Target, the CBM20 domain of glucoamylase ARB_02327-1 from Arthroderma benhamiae: TALPTKNNVRFRLLATTQVGEDVFLVGSIPELGSWDVKKAVPLNADIYADNCHQWYVDIELPTAVAFEYKFIRKRGGEVVWEQDPNRKYTVPQTCGVSGAIKRDTWR

Starting antibody Fv: VH: QITLKESGPTLVKPTQTLTLTCTVSGFSLTSMVVHWIRQPPGKALEWLGVIFAKGGKDYNAAFMSRLTITKDNSKNQVVLTMNNMDPVDTATYYCARERGSPYALDYWGQGTLVTVSS VL: DIQMTQSPSSLSASVGDRVTITCKASQDIQDGVAWYQQKPGKAPKLLIYDASKLHTGVPDRFSGSGYGTDFTFTISSLQPEDIATYFCQQEDMTPLTFGQGTKLEIK

Predicted structure:
């Protein structure tokens, strides 16, 4: 009985953004674009509100692989990277599938 | 207006398979997430599982061997299938929409009581 | 799995009273608590998310606080329509887990 090789990870970012600005996730593994801005994963702002500036995305990622990531904002061709240092995560490998939320705030 | 409604049989015999359908309105299943929860009479809420917007799934380990959750984005439906029902599975079954950031559930269906007895 | 221990299991209070309900998580969940109201025969209604943020349309007599493992839900001035069972829920990871509930009655 093999352990799961992928699990869902929800990235949640609190970030105040301007009209026309979009937020993306980019990171060291192929699923996160291998640091290529053109392959960054877009976040959803469906629940973004004046009292809670939330961005989020669900993505299946490999278990037991340590990776690094950052958020970027794009507006009118400009790309703004989150400040250093890179964020780090390893998706747990468990007997069952178990989702978790990685809670972040824009720096 | 955001709504969720559970439909399916209200009486099931032991060993039979339960299939419940959650029909949603006012949001898209391509971006928003729906969970299944049940509540045995007089007892606490018990999370069953979730299907994420992009199709990934998590199930409560206690039900994992007999539980399947699927969805059809174009029909606005999320479907719960639970095999080998037992009288202890008698409960009100709810579908609920996730708020979308932490796993808070901001809109719930009215629930449907499923009774398992011979 | 994260256990949520809620107290008290039942509570009787008068209109106008301040009511306090607590939840303790079996591990650090930061601000990852939601609170729900459930009236007999009805589905739960979300009141509080992220420990302290009011869900849209919820009266401001409801509030929440806490961080880490200890969380408090408060009704500042009890109203007759507040007769219900109240639940906490950890929102930090799946499987989602709920407190056993507090049945609130009006004297």
């Amino acid at each position: 009985t093999a352990l799961p090789t992928k699990n869902n990870v929800r990235f949640r970012l609190l970030a105040t953004t301007q009209v026309g600005e979009d937020v993306f996730l980019v990171g060291s593994i192929p699923e996160l674009g291998s640091w290529d801005v053109k392959k960054a994963v877009p976040l959803n702002a469906d629940i973004y509100a004046d009292n809670c500036h939330q961005w989020y995305v669900d993505i299946e990622l490999p278990t037991a692989v340590a990776f690094e990531y950052k958020f970027i904002r794009k507006r009118g061709g400009e790309v703004v990277w989150e400040q250093d240092p890179n964020r780090k995560y390893t998706v747990p490998q468990t007997c069952g599938v178990s989702g978790a939320i990685k809670r972040d705030t824009w720096r | 207006q955001i709504t969720l409604k559970e439909s399916g049989p209200t009486l099931v015999k032991p060993t039979q398979t339960l299939t419940l359908t959650c029909t949603v309105s006012g949001f898209s299943l391509t971006s928003m997430v729906v969970h299944w929860i049940r509540q045995p009479p007089g007892k606490a809420l018990e999370w069953l599982g979730v299907i994420f917007a992009k199709g990934g799934k998590d199930y409560n380990a206690a039900f994992m061997s007999r539980l399947t959750i699927t969805k059809d984005n174009s029909k606005n439906q999320v479907v719960l299938t639970m095999n080998n029902m037992d009288p202890v599975d008698t409960a009100t079954y709810y579908c609920a929409r996730e708020r979308g950031s932490p796993y808070a559930l901001d809109y719930w269906g009215q629930g449907t009581l499923v009774t398992v007895s011979s | 799995d994260i256990q949520m221990t809620q107290s008290p299991s039942s509570l009787s209070a008068s209109v106008g009273d301040r009511v306090t309900i607590t939840c303790k998580a079996s591990q650090d969940i930061q601000d990852g608590v939601a609170w729900y109201q459930q009236k007999p025969g009805k589905a739960p209604k979300l009141l509080i998310y992220d420990a302290s943020k009011l869900h849209t349309g919820v009266p401001d007599r409801f509030s929440g606080s806490g961080y880490g493992t200890d969380f408090t839900f408060t009704i500042s001035s009890l109203q007759p329509e507040d007769i219900a069972t109240y639940f906490c829920q950890q929102e930090d990871m799946t499987p989602l887990t709920f407190g056993q509930g507090t049945k609130l009655e009006i004297k």

The target site spans strands carrying N8, R10, R12, Q54, D58, I101 and R103, and loops that include D46, I47 and V97 through A100. Numbering is sequential along each chain shown. All structures and binding outcomes here are model predictions, not experimental findings.

## Variant 1

Q: What do heavy-chain G100->L and Y103->F, both in CDR-H3, do to the starting design?

A: Predicted binding stays about the same. One change adds a hydrophobic side chain and the other removes a hydroxyl, but neither antibody is placed reliably enough to read its contacts. The start remains the current lead.

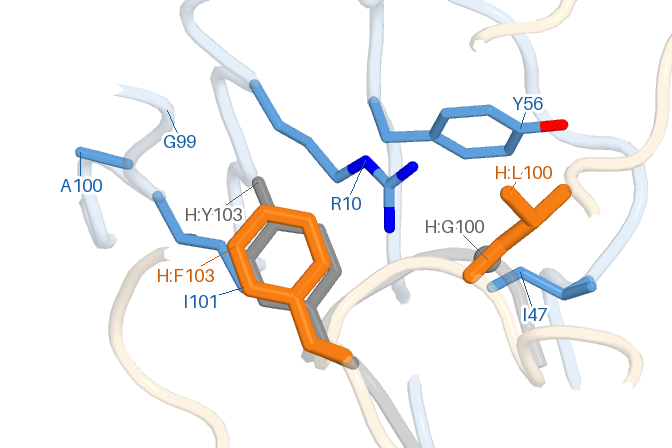
Heavy-chain Y103->F and G100->L, with old side chains in gray, new ones in orange, and target residues including R10, Y56 and I101 in blue. These views use one predicted model apiece and draw its polar contacts as dashes; the text counts only contacts that most of the models share.

## Variant 2

Q: How does heavy-chain D58->Y in CDR-H2 fare with heavy-chain S101->Q in CDR-H3?

A: The variant is a poorer predicted binder and is dropped. Both side chains grow and a negative charge disappears, but with no dependable pose the cause is unclear.

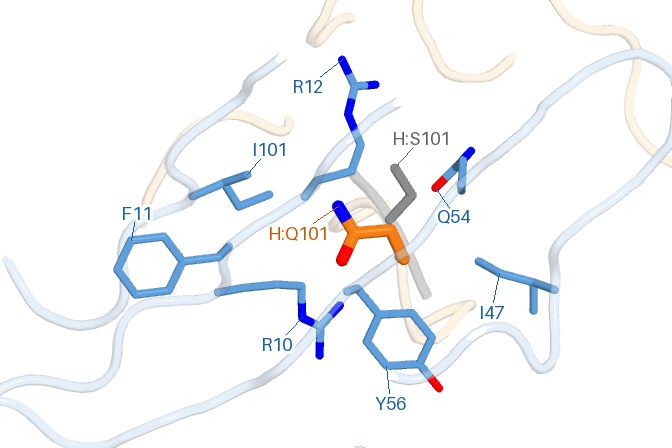
Heavy-chain S101->Q, shown with target residues including R10, R12 and Q54.

## Variant 3

Q: What about light-chain T94->Y alone, in CDR-L3?

A: By the model, it is less likely to bind, so threonine stays. A large ring may suit this loop less well than a small polar group, though no reliable contacts confirm that.

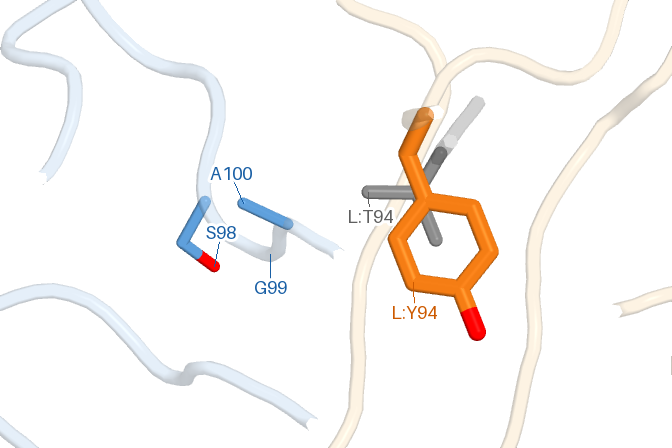
Light-chain T94->Y with target S98, G99 and A100.

## Variant 4

Q: What follows from heavy-chain G56->R in CDR-H2 and heavy-chain Y103->I?

A: Predicted binding is poorer, and neither change is kept. A flexible glycine and an aromatic ring are lost together, and the uncertain placement cannot show which matters.

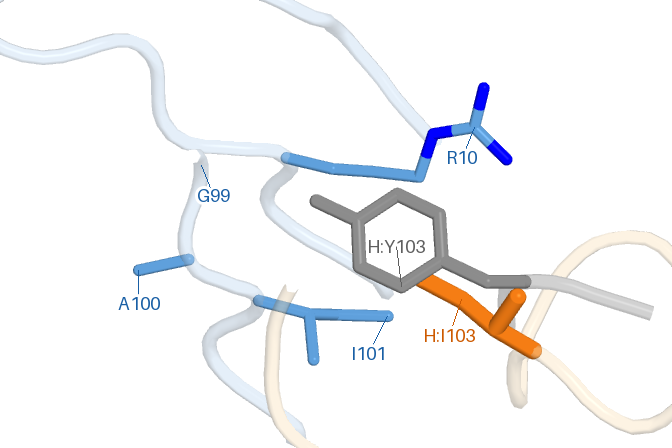
Heavy-chain Y103->I with target R10, G99, A100 and I101.

## Variant 5

Q: How do heavy-chain E98->D and S101->W in CDR-H3 combine with light-chain T94->Y?

A: They make a poorer predicted binder than the current lead, again without a settled pose. The light-chain change is unfavorable alone, so this result says little about the shorter acid or the bulky tryptophan.

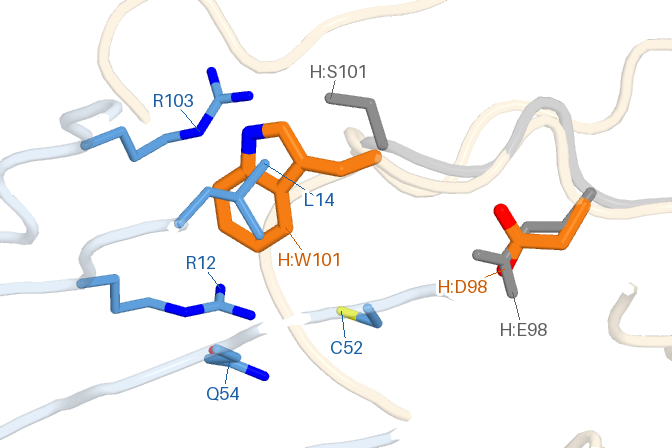
Heavy-chain S101->W and E98->D, with the old binder laid onto the new pose and target residues including R12, Q54 and R103.

## Variant 6

Q: What if CDR-H2 takes heavy-chain K54->F and K57->I?

A: The model finds this variant less likely to bind, and the lysines stay. Two positive charges give way to hydrophobic groups, but there are no trustworthy contacts to explain the decline.

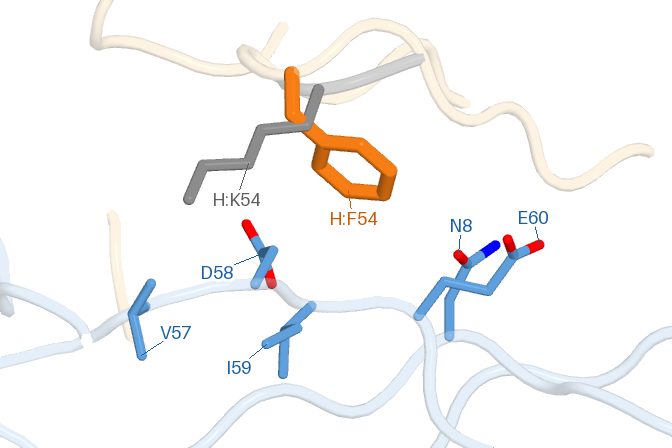
Heavy-chain K54->F with target residues including N8, D58 and E60.

## Variant 7

Q: Does heavy-chain F52->Y in CDR-H2 make a difference?

A: It is about as likely to bind, by the model, and is not kept. With or without the added hydroxyl, the antibody's position on the target is unresolved.

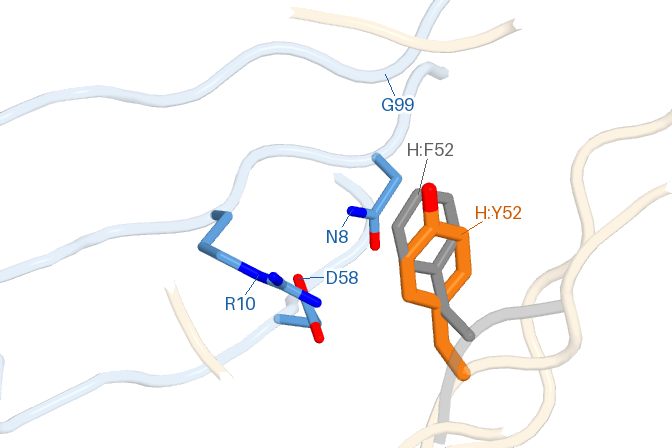
Heavy-chain F52->Y with target N8, R10, D58 and G99.

## Variant 8

Q: What is the effect of heavy-chain R99->S and S101->N in CDR-H3?

A: The result is a poorer predicted binder, leaving the start as the current lead. The loop loses a positive charge and gains an amide, but the pose is too doubtful to implicate either.

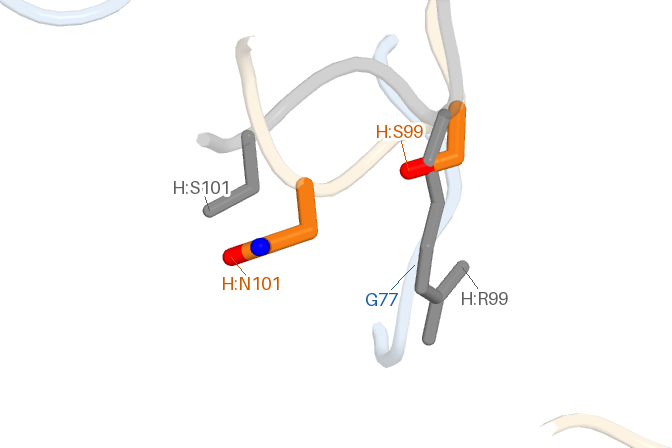
Heavy-chain S101->N and R99->S, with the old binder laid onto the new pose and target G77.

## Variant 9

Q: How does heavy-chain M32->R in CDR-H1 fare with heavy-chain S101->G?

A: This variant is more likely to bind, by the model, and becomes the current lead. Contacts, previously uncertain, can now be read: heavy-chain R32 forms a salt bridge with target D46, and the backbone of heavy-chain G101 hydrogen-bonds to target R10.

Arginine supplies a complementary charge that methionine lacks, while glycine may let the loop approach more closely. That fits the poorer variants carrying glutamine, tryptophan or asparagine at heavy-chain 101, but neither position is ever changed alone.

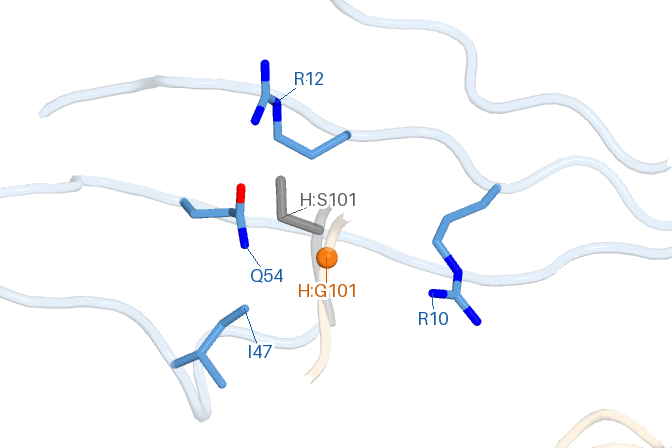
Heavy-chain S101->G with target R10, R12, I47 and Q54.

## Variant 10

Q: What happens with heavy-chain V33->A in CDR-H1, heavy-chain F52->Y, and light-chain M93->S in CDR-L3?

A: Predicted binding is essentially unchanged, and none is carried forward. Heavy-chain A33 loses valine's faint contact with target R10 and D58. Heavy-chain Y52 rests against target D58 as well as N8, while light-chain S93 only grazes target G99 and A100, where methionine packs against A100.

Elsewhere, heavy-chain Y103 gains a hydrogen bond to target N8 and light-chain D92 packs against target R103, but heavy-chain E98 comes near the like-charged target D58. These gains and costs may cancel.

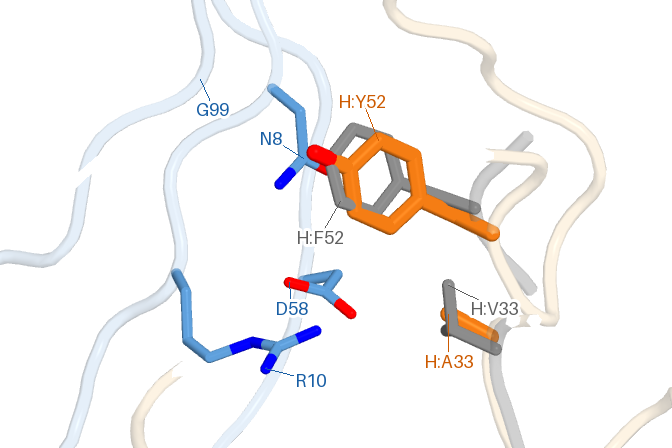
Heavy-chain F52->Y and V33->A with target N8, R10, D58 and G99.

## Variant 11

Q: What does heavy-chain P102->T do on its own in CDR-H3?

A: It gives a better predicted binder, which takes over as the current lead. Proline lies against target R103, whereas threonine lies against target I101 and makes a backbone hydrogen bond to target R10. Removing proline's ring frees the backbone, which plausibly helps the loop fit this strand.

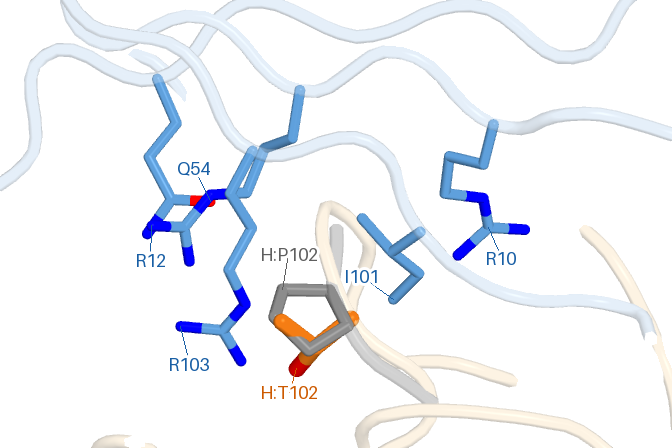
Heavy-chain P102->T with target residues including R10, I101 and R103.

## Variant 12

Q: And light-chain M93->S by itself?

A: The model sees about the same likelihood of binding, so methionine stays. Either residue packs against target A100, and heavy-chain Y103 picks up contact with target G99. A long side chain seems unnecessary at light-chain 93.

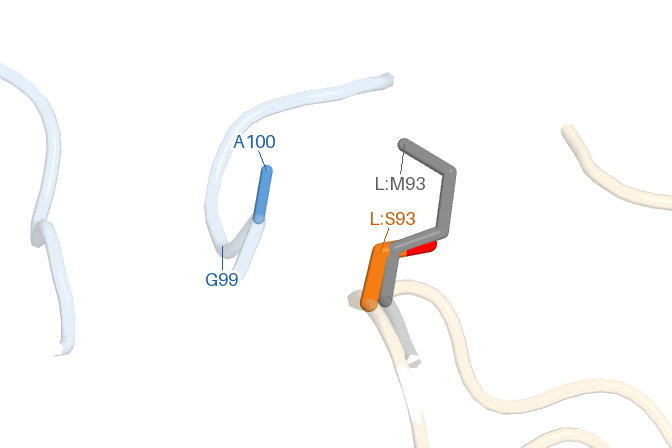
Light-chain M93->S with target G99 and A100.

## Variant 13

Q: What comes of heavy-chain E98->D together with light-chain I29->L in CDR-L1 and D92->N in CDR-L3?

A: The variant is far more likely to bind, by the model, and all three changes enter the current lead. Heavy-chain D98 keeps glutamate's salt bridge with target R10, and light-chain L29, like isoleucine, only brushes target R103. Light-chain N92 keeps the backbone-to-backbone hydrogen bond with target I101, while a hydrogen bond replaces the salt bridge to target R103.

Such similar contacts do not explain so large a gain. The shorter acid may hold target R10 in a better geometry, but no single change can be credited.

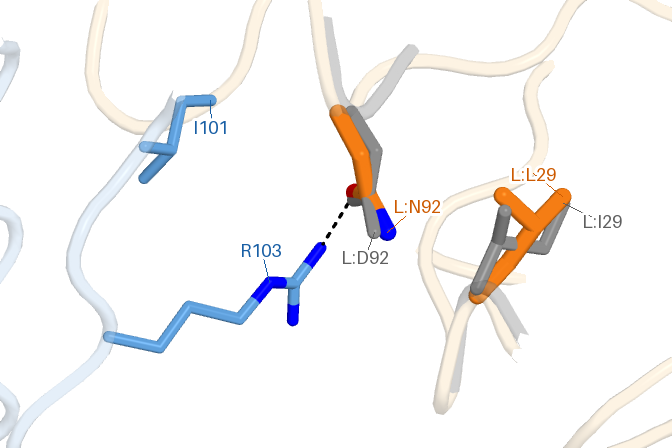
Light-chain D92->N and I29->L with target I101 and R103.

## Variant 14

Q: How do heavy-chain G100->K in CDR-H3 and light-chain E91->M in CDR-L3 fare?

A: They yield a far poorer predicted binder and are discarded. The old residues make only slight contact, glycine with target R10, I47 and Y56, and glutamate with target I101. Heavy-chain K100 now forms a salt bridge with target D46, packs against I47 and hydrogen-bonds through its backbone to R10. Light-chain M91 adds packing and a backbone hydrogen bond to target R103.

The pose also shifts. Heavy-chain Y103 meets target G99, light-chain Q30 meets target R103, and light-chain D31 pairs with target R12. However, heavy-chain R32 loses its packing and salt bridge with target D46, and heavy-chain F52 leaves target N8. Lysine may be displacing arginine from their shared partner, so that the new contacts come at the expense of more useful ones.

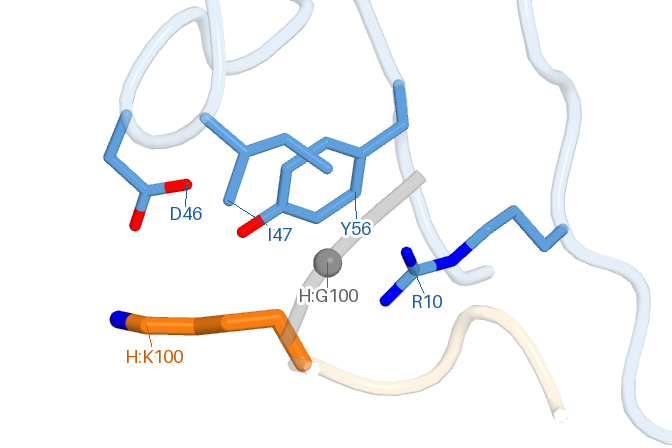
Heavy-chain G100->K with target R10, D46, I47 and Y56.

## Variant 15

Q: What if heavy-chain F52->Y accompanies the reversal light-chain N92->D?

A: Predicted binding holds about level, and the current lead stands. Either ring packs against target N8 and D58. Light-chain D92 retains the backbone bond with target I101 and restores the salt bridge to target R103.

Heavy-chain W47 gains packing with target V97, heavy-chain R99 a hydrogen bond to target Q54, and light-chain D50 a salt bridge with target R12. Meanwhile, light-chain M93 loses its packing with target A100, and light-chain T94 its backbone bond to target S98. The tie suggests that charge at light-chain 92 is not decisive.

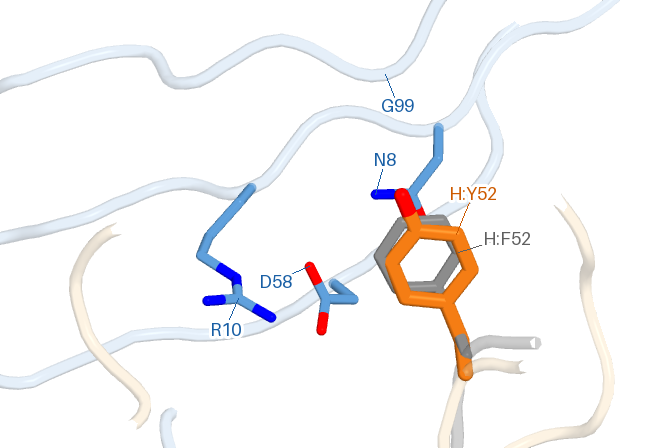
Heavy-chain F52->Y with target N8, R10, D58 and G99.

## What the predictions favor

Variant 13 is the best overall and a far better predicted binder than the start. It carries heavy-chain M32->R, E98->D, S101->G and P102->T, plus light-chain I29->L and D92->N.

Its sequence: VH: QITLKESGPTLVKPTQTLTLTCTVSGFSLTSRVVHWIRQPPGKALEWLGVIFAKGGKDYNAAFMSRLTITKDNSKNQVVLTMNNMDPVDTATYYCARDRGGTYALDYWGQGTLVTVSS VL: DIQMTQSPSSLSASVGDRVTITCKASQDLQDGVAWYQQKPGKAPKLLIYDASKLHTGVPDRFSGSGYGTDFTFTISSLQPEDIATYFCQQENMTPLTFGQGTKLEIK

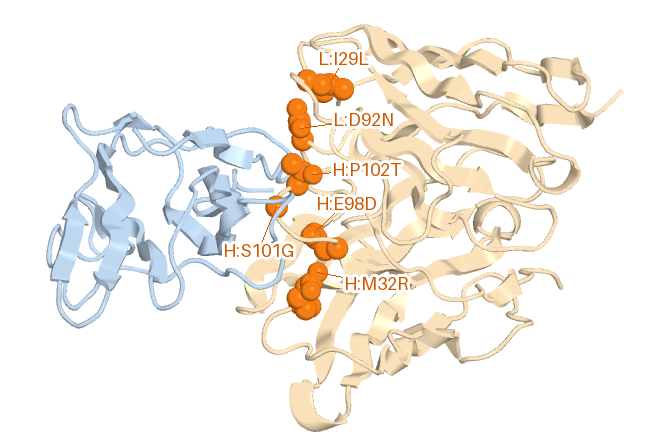
The whole final complex, with the target pale blue, the binder pale orange, and side chains that differ from the start as orange spheres.

The predictions favor complementary charges: heavy-chain R32 for target D46, heavy-chain D98 for target R10, and light-chain D31 for target R103. In CDR-H3, they favor heavy-chain G101 followed by T102, whose backbone bonds to target R10, with heavy-chain T102 and Y103 covering target I101. An aromatic ring at heavy-chain 52, either phenylalanine or tyrosine, lies against target N8 and D58.

Hydrogen bonds complete the modelled interface, joining light-chain N92 to target I101 and R103, light-chain T94 to target S98 and G99, light-chain D50 to target Q54, and heavy-chain D58 to target G99. Light-chain 92 appears to accept an amide or an acid, and light-chain 93 methionine or serine.

The predictions disfavor proline at heavy-chain 102 and tyrosine at light-chain 94. Less certainly, since the evidence comes from combined changes, they disfavor larger side chains at heavy-chain 101 and changes that pull heavy-chain R32 away from target D46.